The binder covers a patch of strands, loops and helices on a bacterial gamma carbonic anhydrase family protein. This surface mixes nonpolar side chains, including methionines and tryptophans, with polar groups and positively charged lysines. All structures and binding changes described here come from computation, not from observation.

Target sequence: MIISFGGKTPRVAEGAFVAPTAVLIGDVEVAEGASVWFGAVLRGDLGWIRVGRRASVQDNVVVHTLPEKGADIGDDATIAHGASLHTCRIGRSAVVGMNCVVLDEAVIGDEAMLAAGSVVLDKTEIPARHLAAGAPAKVKKELTGPALWWVRTSSSSYSELTGRYLDGAAREVKGPRSPKGLG

Starting binder: MTVYEKGKLRIEAIVEELGERAKDGSKKNIDAYEDAQSLLAIHITIHNSGPAPDEVFKQNVKEAEALLN

Predicted starting complex, target first:
Amino acid sequence: MIISFGGKTPRVAEGAFVAPTAVLIGDVEVAEGASVWFGAVLRGDLGWIRVGRRASVQDNVVVHTLPEKGADIGDDATIAHGASLHTCRIGRSAVVGMNCVVLDEAVIGDEAMLAAGSVVLDKTEIPARHLAAGAPAKVKKELTGPALWWVRTSSSSYSELTGRYLDGAAREVKGPRSPKGLG
Amino acid sequence: MTVYEKGKLRIEAIVEELGERAKDGSKKNIDAYEDAQSLLAIHITIHNSGPAPDEVFKQNVKEAEALLN
């Protein structure tokens, strides 16, 4: 669902996928190859939201901002299911785990990982290529080896899945009867 | 069980063992315990955030096992 607000309409690049139940409002840009999944809400009505190339904004992610400020999701980033972002910057290829909370003016470094369920307080900076975890989140260790390799390549799987959705592998199916309509 | 699930169970056992060792208060054992907890978090977060080849999970286990030495 694409909603114009205050004279601004979300812009979705060619080759990007926006699920039918995602809601994009106002000053929102979704770059080529990026994906915004089912139930996600990107509300650019006070400020702006930018989703970088090949980034994935997964199911039920919510993004909002302070007035006249923005949320910047870097190229190849993964914002996993249920995360909440407010006025923050997510670095290139960073992985924000499921149900994370990232608050105002926090910065998640390039290729960093937030463990699922972490809460990053306002103005906190997580360095590049590190794991942070907890509520409040703390830096735990440097990412190396296969974990870092996975972080660097994580967007490829969702890019591939995006292509399948755009090519019609998914279609809405009407049932023979709605459960509420059975008499 | 999947490679992910077997790996998760193995890393959890290592965390438990290193947690017992860390009761001695030594920096070495506390650091190993914290590293194992971090490897468990990485293992789970990768699995929950997108597809990964089995080799990533196997290597997580190898890194955690190295902490026992």

Each step edits the binder and is compared with the baseline, the best design so far. The binder meets the target through its second helix, the following loop and its third helix.

## Step 1: positions 38 and 49

The edits are Ser38Lys + Ser49Phe. Ser38 rests against target Lys141, and Ser49 makes a backbone hydrogen bond with target Gln58. Predicted association is strongly disfavored relative to the baseline. No reliable bound arrangement emerges, so contacts cannot explain the loss, though charge repulsion at 38 and crowding at 49 are both plausible.

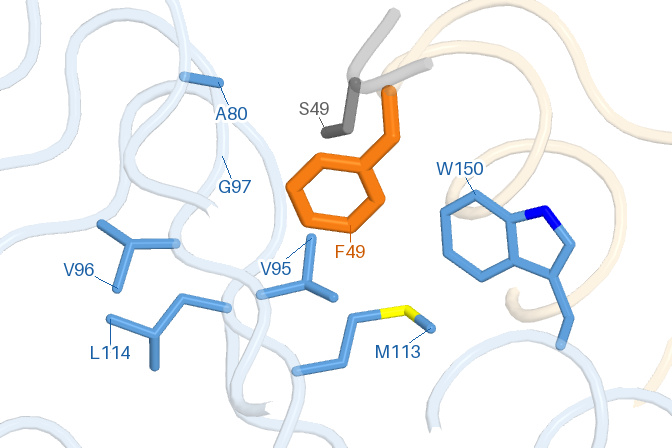
Ser49Phe near target Ala80, Val95 and Trp150, with the old side chain gray, the new one orange and target residues blue. These views use one predicted model apiece and draw its polar contacts as dashes; the text follows the consensus of the predictions, so the two can differ.

## Step 2: positions 49, 51 and 59

In Ser49Tyr + Pro51Thr + Gln59Trp, Ser49 is again replaced, along with Pro51, which touches target Trp150 and Ser157, and Gln59, which lies on target Pro146. The combination is likely a large setback. Tyr49 reaches target Thr78, Ala80, Val95 and Trp150, but the Gln58 bond disappears, as does binder Thr45's hydrogen bond to the backbone of target Ala116. The bulky ring may push the helix out of position.

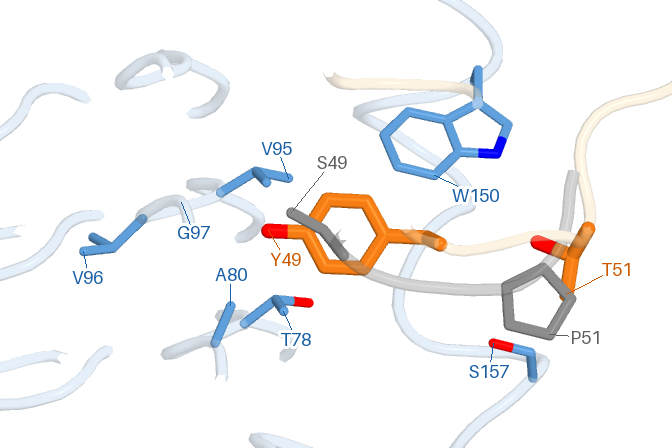
Ser49Tyr and Pro51Thr near target Thr78, Ala80, Val95, Trp150 and Ser157.

## Step 3: positions 46, 49 and 56

Ile46Met + Ser49Lys + Val56Leu alters Ser49 and two nonpolar contacts: Ile46 with target Met113, Ala147 and Trp150, and Val56 with target Trp149. Against the baseline, this variant ranks far lower for predicted binding. Its placement is too uncertain to interpret, although burying a lysine's charge is generally costly.

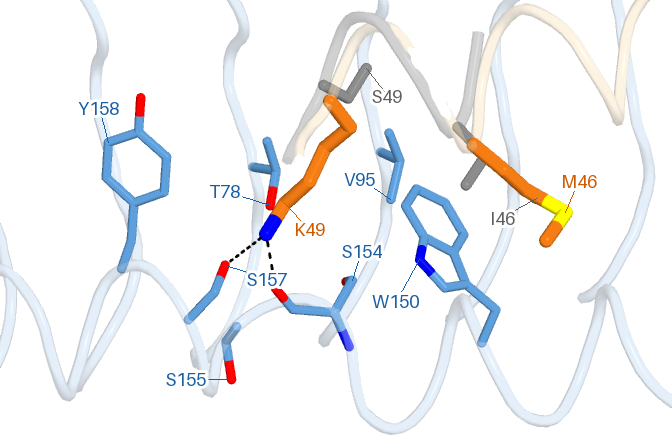
Ser49Lys and Ile46Met near target Thr78, Val95 and Trp150.

## Step 4: positions 49, 59 and 63

Ser49Leu + Gln59Leu + Glu63Leu replaces the partners of target Gln58 and Pro146, plus Glu63, which has no consistent contact. The modelled association is less favorable than the baseline's. Leu49 meets target Ala80, Met98 and Trp150, and both other leucines touch Pro146. The hydrogen bonds from binder positions 45 and 49 vanish again, and the added nonpolar contact apparently fails to compensate.

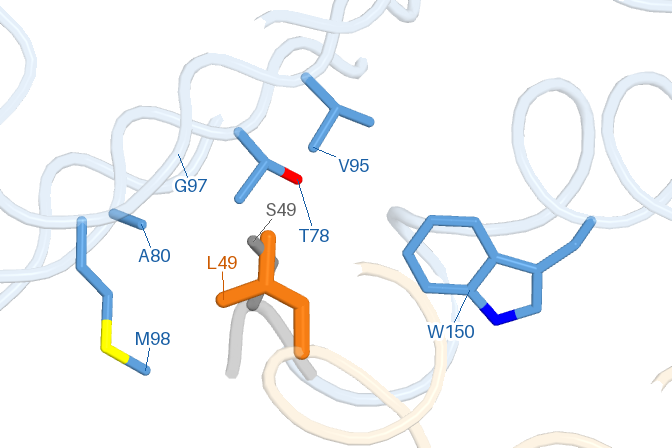
Ser49Leu near target Ala80, Met98 and Trp150.

## Step 5: positions 39, 48 and 51

Next comes Leu39Met + Asn48Tyr + Pro51Asn. Leu39 grazes target Lys141, Asn48 lies on target Met98, and Pro51 contacts target Trp150 and Ser157. The result is likely a wash, so the baseline stays. Tyr48 keeps the Met98 contact, and Asn51 makes a backbone hydrogen bond with Ser157. Binder Ser49 trades its bond with target Gln58 for one with Trp150, so gains and losses may cancel.

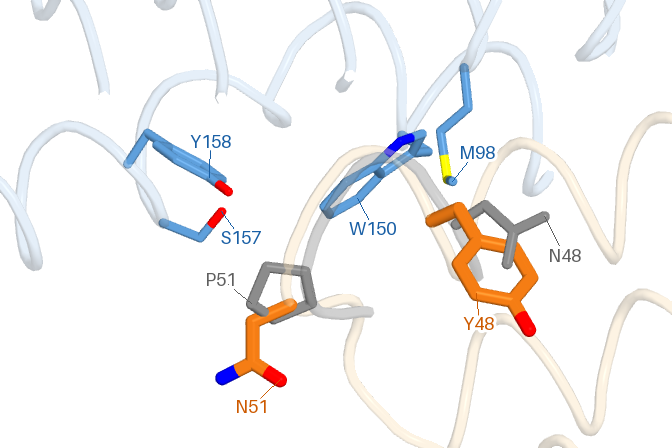
Asn48Tyr and Pro51Asn near target Met98, Trp150 and Ser157.

## Step 6: positions 38, 41 and 51

Ser38Tyr + Ala41Ile + Pro51Asn changes Ser38 beside target Lys141, Ala41, which just brushes target Ala115 and Leu131, and Pro51 by target Trp150. Predicted binding ranks far below the baseline. Both Tyr38 and Ile41 press on Leu131, while binder Thr45 loses its hydrogen bond. Since Asn51 appears without penalty in step 5, the added bulk at 38 and 41 is the likelier cause.

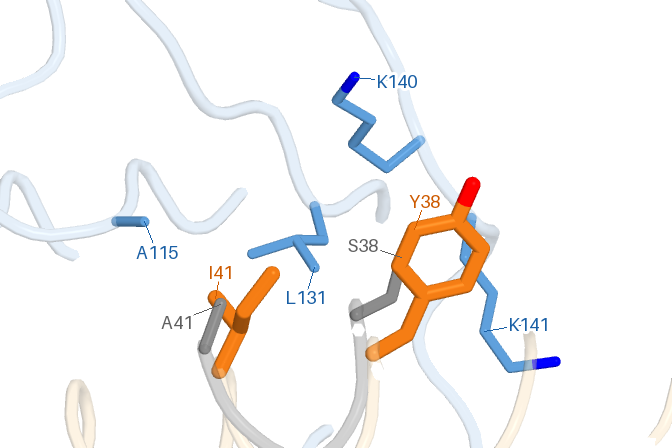
Ser38Tyr and Ala41Ile near target Ala115, Leu131, Lys140 and Lys141.

## Step 7: positions 39, 42 and 46

The edits are Leu39Glu + Ile42Lys + Ile46Val. Leu39 skims target Lys141, Ile42 sits on target Met113, Leu131 and Leu143, and Ile46 on target Met113, Ala147 and Trp150. Association is predicted to be heavily disfavored. Glu39 forms a salt bridge with Lys141, but Lys42 brings a positive charge close to that same lysine and onto a nonpolar patch, which probably outweighs the gain. The shorter Val46 also misses Ala147.

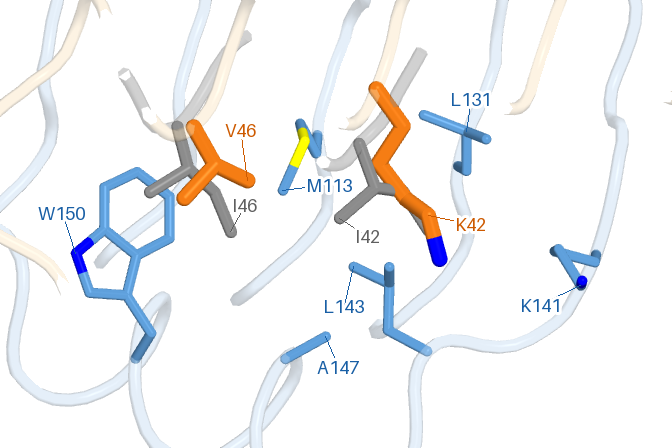
Ile42Lys and Ile46Val near target Met113, Leu131, Lys141 and Trp150.

## Step 8: positions 35, 51 and 55

In Asp35Glu + Pro51Ile + Glu55Arg, the outgoing Asp35 hardly reaches target Lys141, Pro51 touches target Trp150 and Ser157, and Glu55 has no lasting partner. This is likely an improvement, and all three edits enter the baseline. Glu35, one carbon longer than aspartate, forms a salt bridge with Lys141. Arg55 lies against target Trp149, while Ile51 makes only faint contact. Binder Ser49 adds a hydrogen bond to Trp150. The salt bridge is an attractive explanation, but no edit is isolated here.

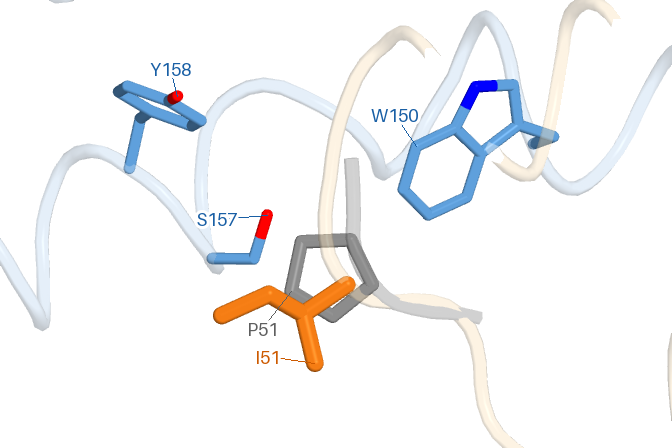
Pro51Ile near target Trp150, Ser157 and Tyr158.

## Step 9: positions 41, 46 and 52

Ala41Ile + Ile46Thr + Ala52Val changes Ala41, at the edge of target Ala115, and two residues resting on target Trp150. The variant ranks much lower than the new baseline for computed binding. Thr46 and Val52 still touch Trp150, and Ile41 meets target Ala115 and Leu131. As in step 6, Ile41 coincides with the loss of binder Thr45's hydrogen bond, suggesting that it props the helix away. A more polar residue at 46 may also hurt.

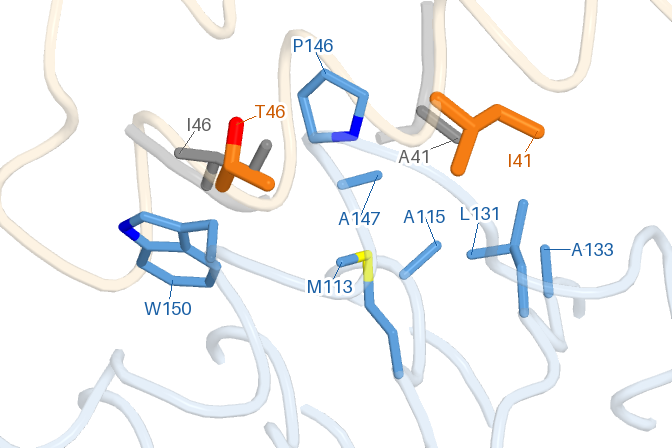
Ile46Thr and Ala41Ile near target Ala115, Leu131 and Trp150.

## Step 10: positions 38 and 48

Ser38Asn + Asn48Thr replaces the residues lying against target Lys141 and Met98, respectively. Predicted association is favored over the baseline, and both edits are carried forward. Asn38 touches target Leu131 as well as Lys141, and Thr48 stays on Met98, while binder Arg55 loosens from target Trp149. Asparagine may fill a small gap without tyrosine's bulk, and threonine's methyl group may suit methionine. Either could be responsible.

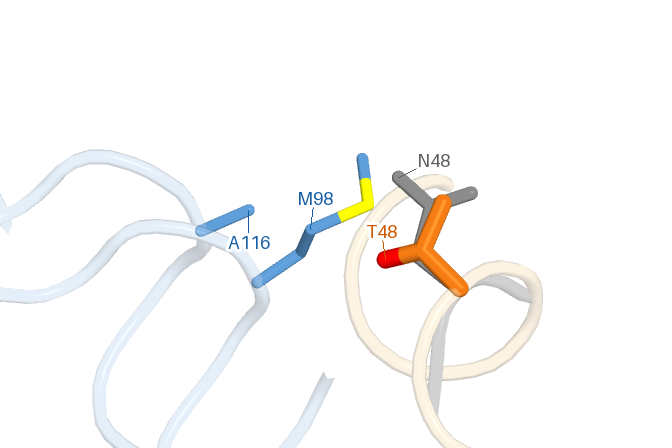
Asn48Thr near target Met98 and Ala116.

## Step 11: positions 46, 49 and 59

The edits are Ile46Val + Ser49Met + Gln59Asn. Ile46 rests on target Trp150, Ser49 bonds with target Gln58 and Trp150, and Gln59 touches target Pro146. A major setback is predicted. Val46 and Asn59 keep their partners, whereas Met49 lies against target Thr78 and Trp150 with neither hydrogen bond. This again suggests that a larger side chain cannot stand in for the serine.

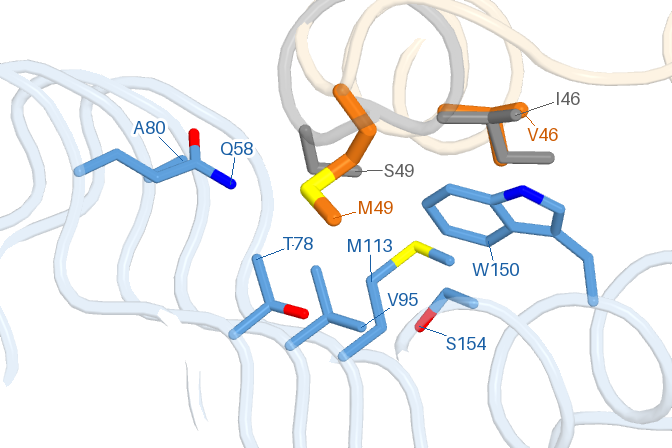
Ser49Met and Ile46Val near target Gln58, Thr78 and Trp150.

## Step 12: positions 35, 49 and 51

Glu35Asp + Ser49Ala + Ile51Pro changes Glu35, bridged to target Lys141, the doubly hydrogen-bonded Ser49, and Ile51, which grazes target Trp150 and Ser157. Against the baseline, it ranks lower for predicted binding. Asp35 loses the bridge. Ala49 keeps the backbone bond with target Gln58 but has no hydroxyl for Trp150. Pro51 recovers its original contacts, so the two lost polar interactions are the likely cost.

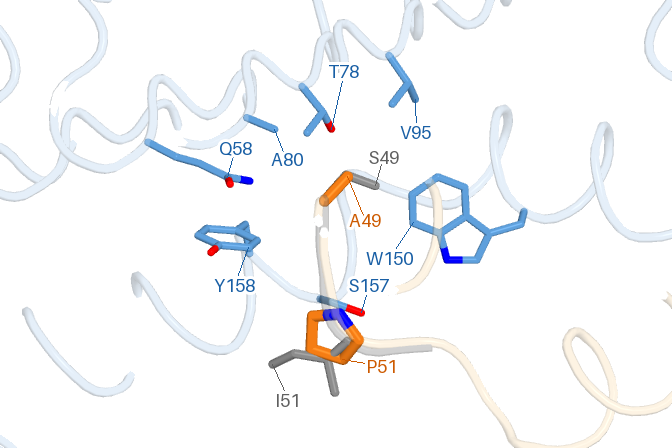
Ser49Ala and Ile51Pro near target Gln58, Trp150 and Ser157.

## Step 13: positions 55 and 56

Arg55Asn + Val56Thr edits two neighbors of target Trp149, which Arg55 brushes and Val56 leans on. The modelled association is on par with the baseline, which is retained. Asn55 has no regular contact, and Thr56 only skims Trp149 and target Pro146. These binder positions seem to contribute little.

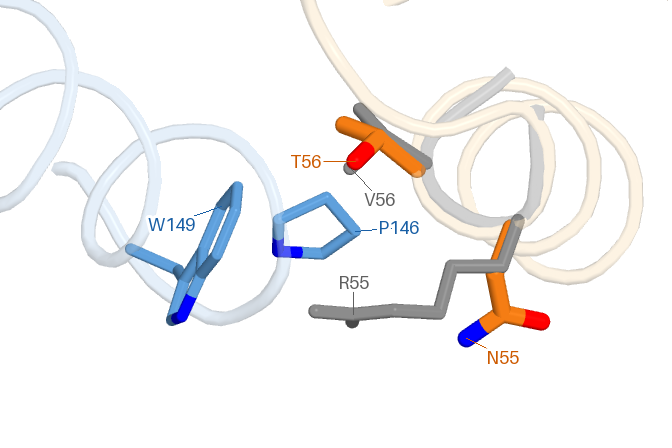
Val56Thr and Arg55Asn near target Pro146 and Trp149.

## Step 14: positions 28 and 62

Lys28Arg + Lys62Glu replaces two lysines with no steady hold on the target. The pair is likely a wash and is not kept. Neither new residue engages the target, which probably explains why even a charge reversal goes unnoticed.

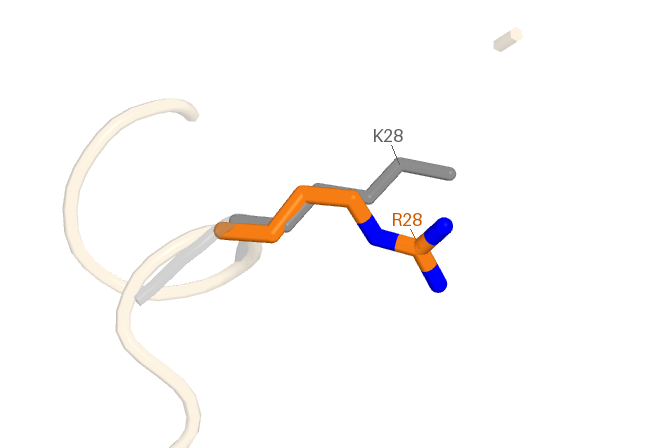
Lys28Arg, with no target residue near enough to be drawn.

## Step 15: positions 51, 55 and 58

In Ile51Pro + Arg55Glu + Lys58Ile, Ile51 lightly touches target Trp150 and Ser157, Arg55 grazes target Trp149, and binder Lys58 has no stable partner. The variant ranks level with the baseline for predicted binding and is set aside. Pro51 contacts target Ser157 and Tyr158, while Glu55 and Ile58 stay clear. Two of step 8's edits are undone without evident cost, which points indirectly to Glu35 as the useful one.

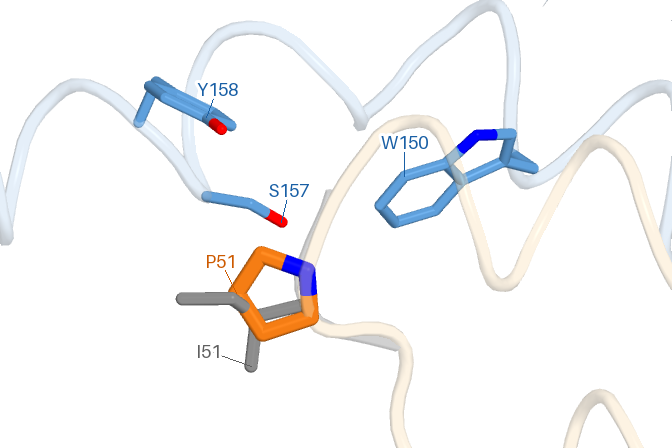
Ile51Pro near target Trp150, Ser157 and Tyr158.

## Step 16: positions 37 and 63

Gln37Lys + Glu63Leu changes Gln37, which lacks a consistent contact, and Glu63, now resting on target Pro146. Computed association roughly matches the baseline, so neither edit is adopted. Lys37 finds no partner, and Leu63 keeps the Pro146 contact, which apparently does not depend on charge.

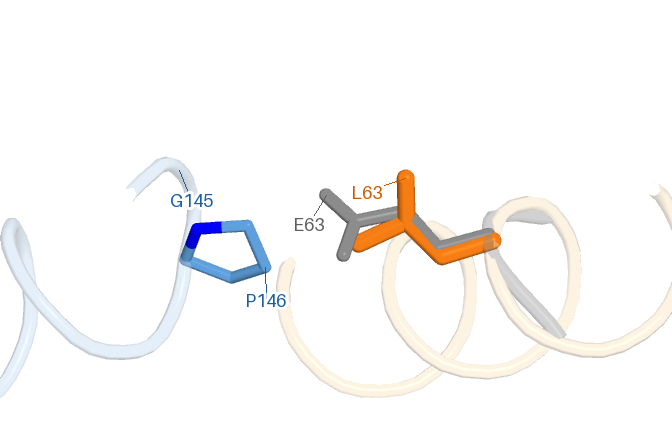
Glu63Leu near target Gly145 and Pro146.

## Step 17: positions 45, 50 and 59

The edits are Thr45Ile + Gly50Tyr + Gln59Leu. Thr45 sits on target Met113 and Ala115 and bonds to the backbone of target Ala116. Gly50 skims target Trp150, Ser157 and Tyr158, and Gln59 touches target Pro146. This is likely a severe setback. Ile45 keeps the nonpolar contacts but has no hydroxyl to make the bond. Tyr50 meets Tyr158, Leu59 stays on Pro146, and binder Ser49 lets go of target Gln58. The missing hydroxyl and a loop deprived of glycine's flexibility could both contribute.

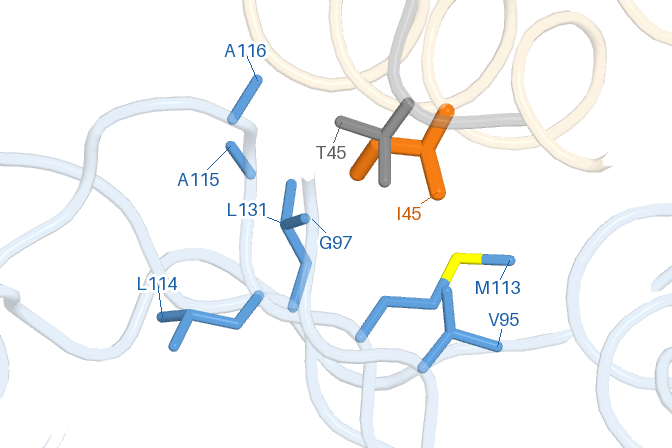
Thr45Ile near target Met113, Ala115 and Ala116.

## The resulting design

The best design comes from step 10 and carries Asp35Glu + Ser38Asn + Asn48Thr + Pro51Ile + Glu55Arg. It is predicted to bind better than the starting binder, with a confidently modelled interface.

Final binder: MTVYEKGKLRIEAIVEELGERAKDGSKKNIDAYEEAQNLLAIHITIHTSGIAPDRVFKQNVKEAEALLN

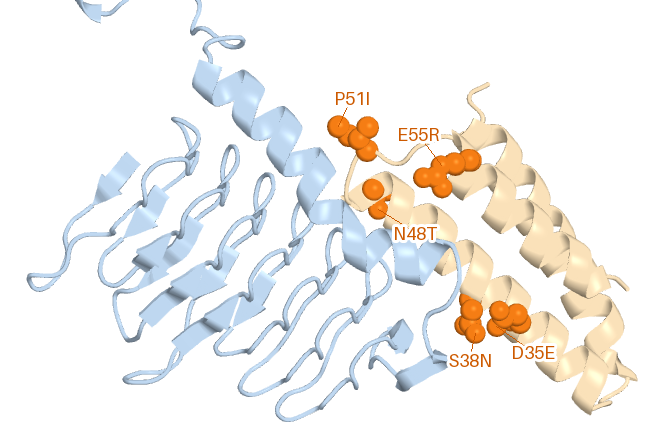
The whole final complex, with the target pale blue, the binder pale orange and side chains that differ from the start as orange spheres.

## What this target wants

The predictions favor a closely seated second helix with two small hydroxyl-bearing residues: Thr45, bonded to the backbone of target Ala116, and Ser49, bonded to target Gln58 and Trp150. Every variant replacing either is predicted to bind worse, though always with other edits present.

Around them, the predictions favor nonpolar side chains: Ile42 on target Met113, Leu131 and Ala147, and Ile46 and Ala52 on target Trp150. Target Lys141 appears best served by an acid long enough to reach it, Glu35, with the modest, neutral Asn38 alongside. Binder Thr48 covers target Met98, Pro53 and Val56 lie on target Trp149, and Gln59 and Glu63 on target Pro146. Binder positions 51, 55, 56 and 63 look tolerant of substitution.

The predictions argue against bulk at binder positions 38, 41 and 49, positive charge near target Lys141, and extra nonpolar contact gained at the expense of the central hydrogen bonds.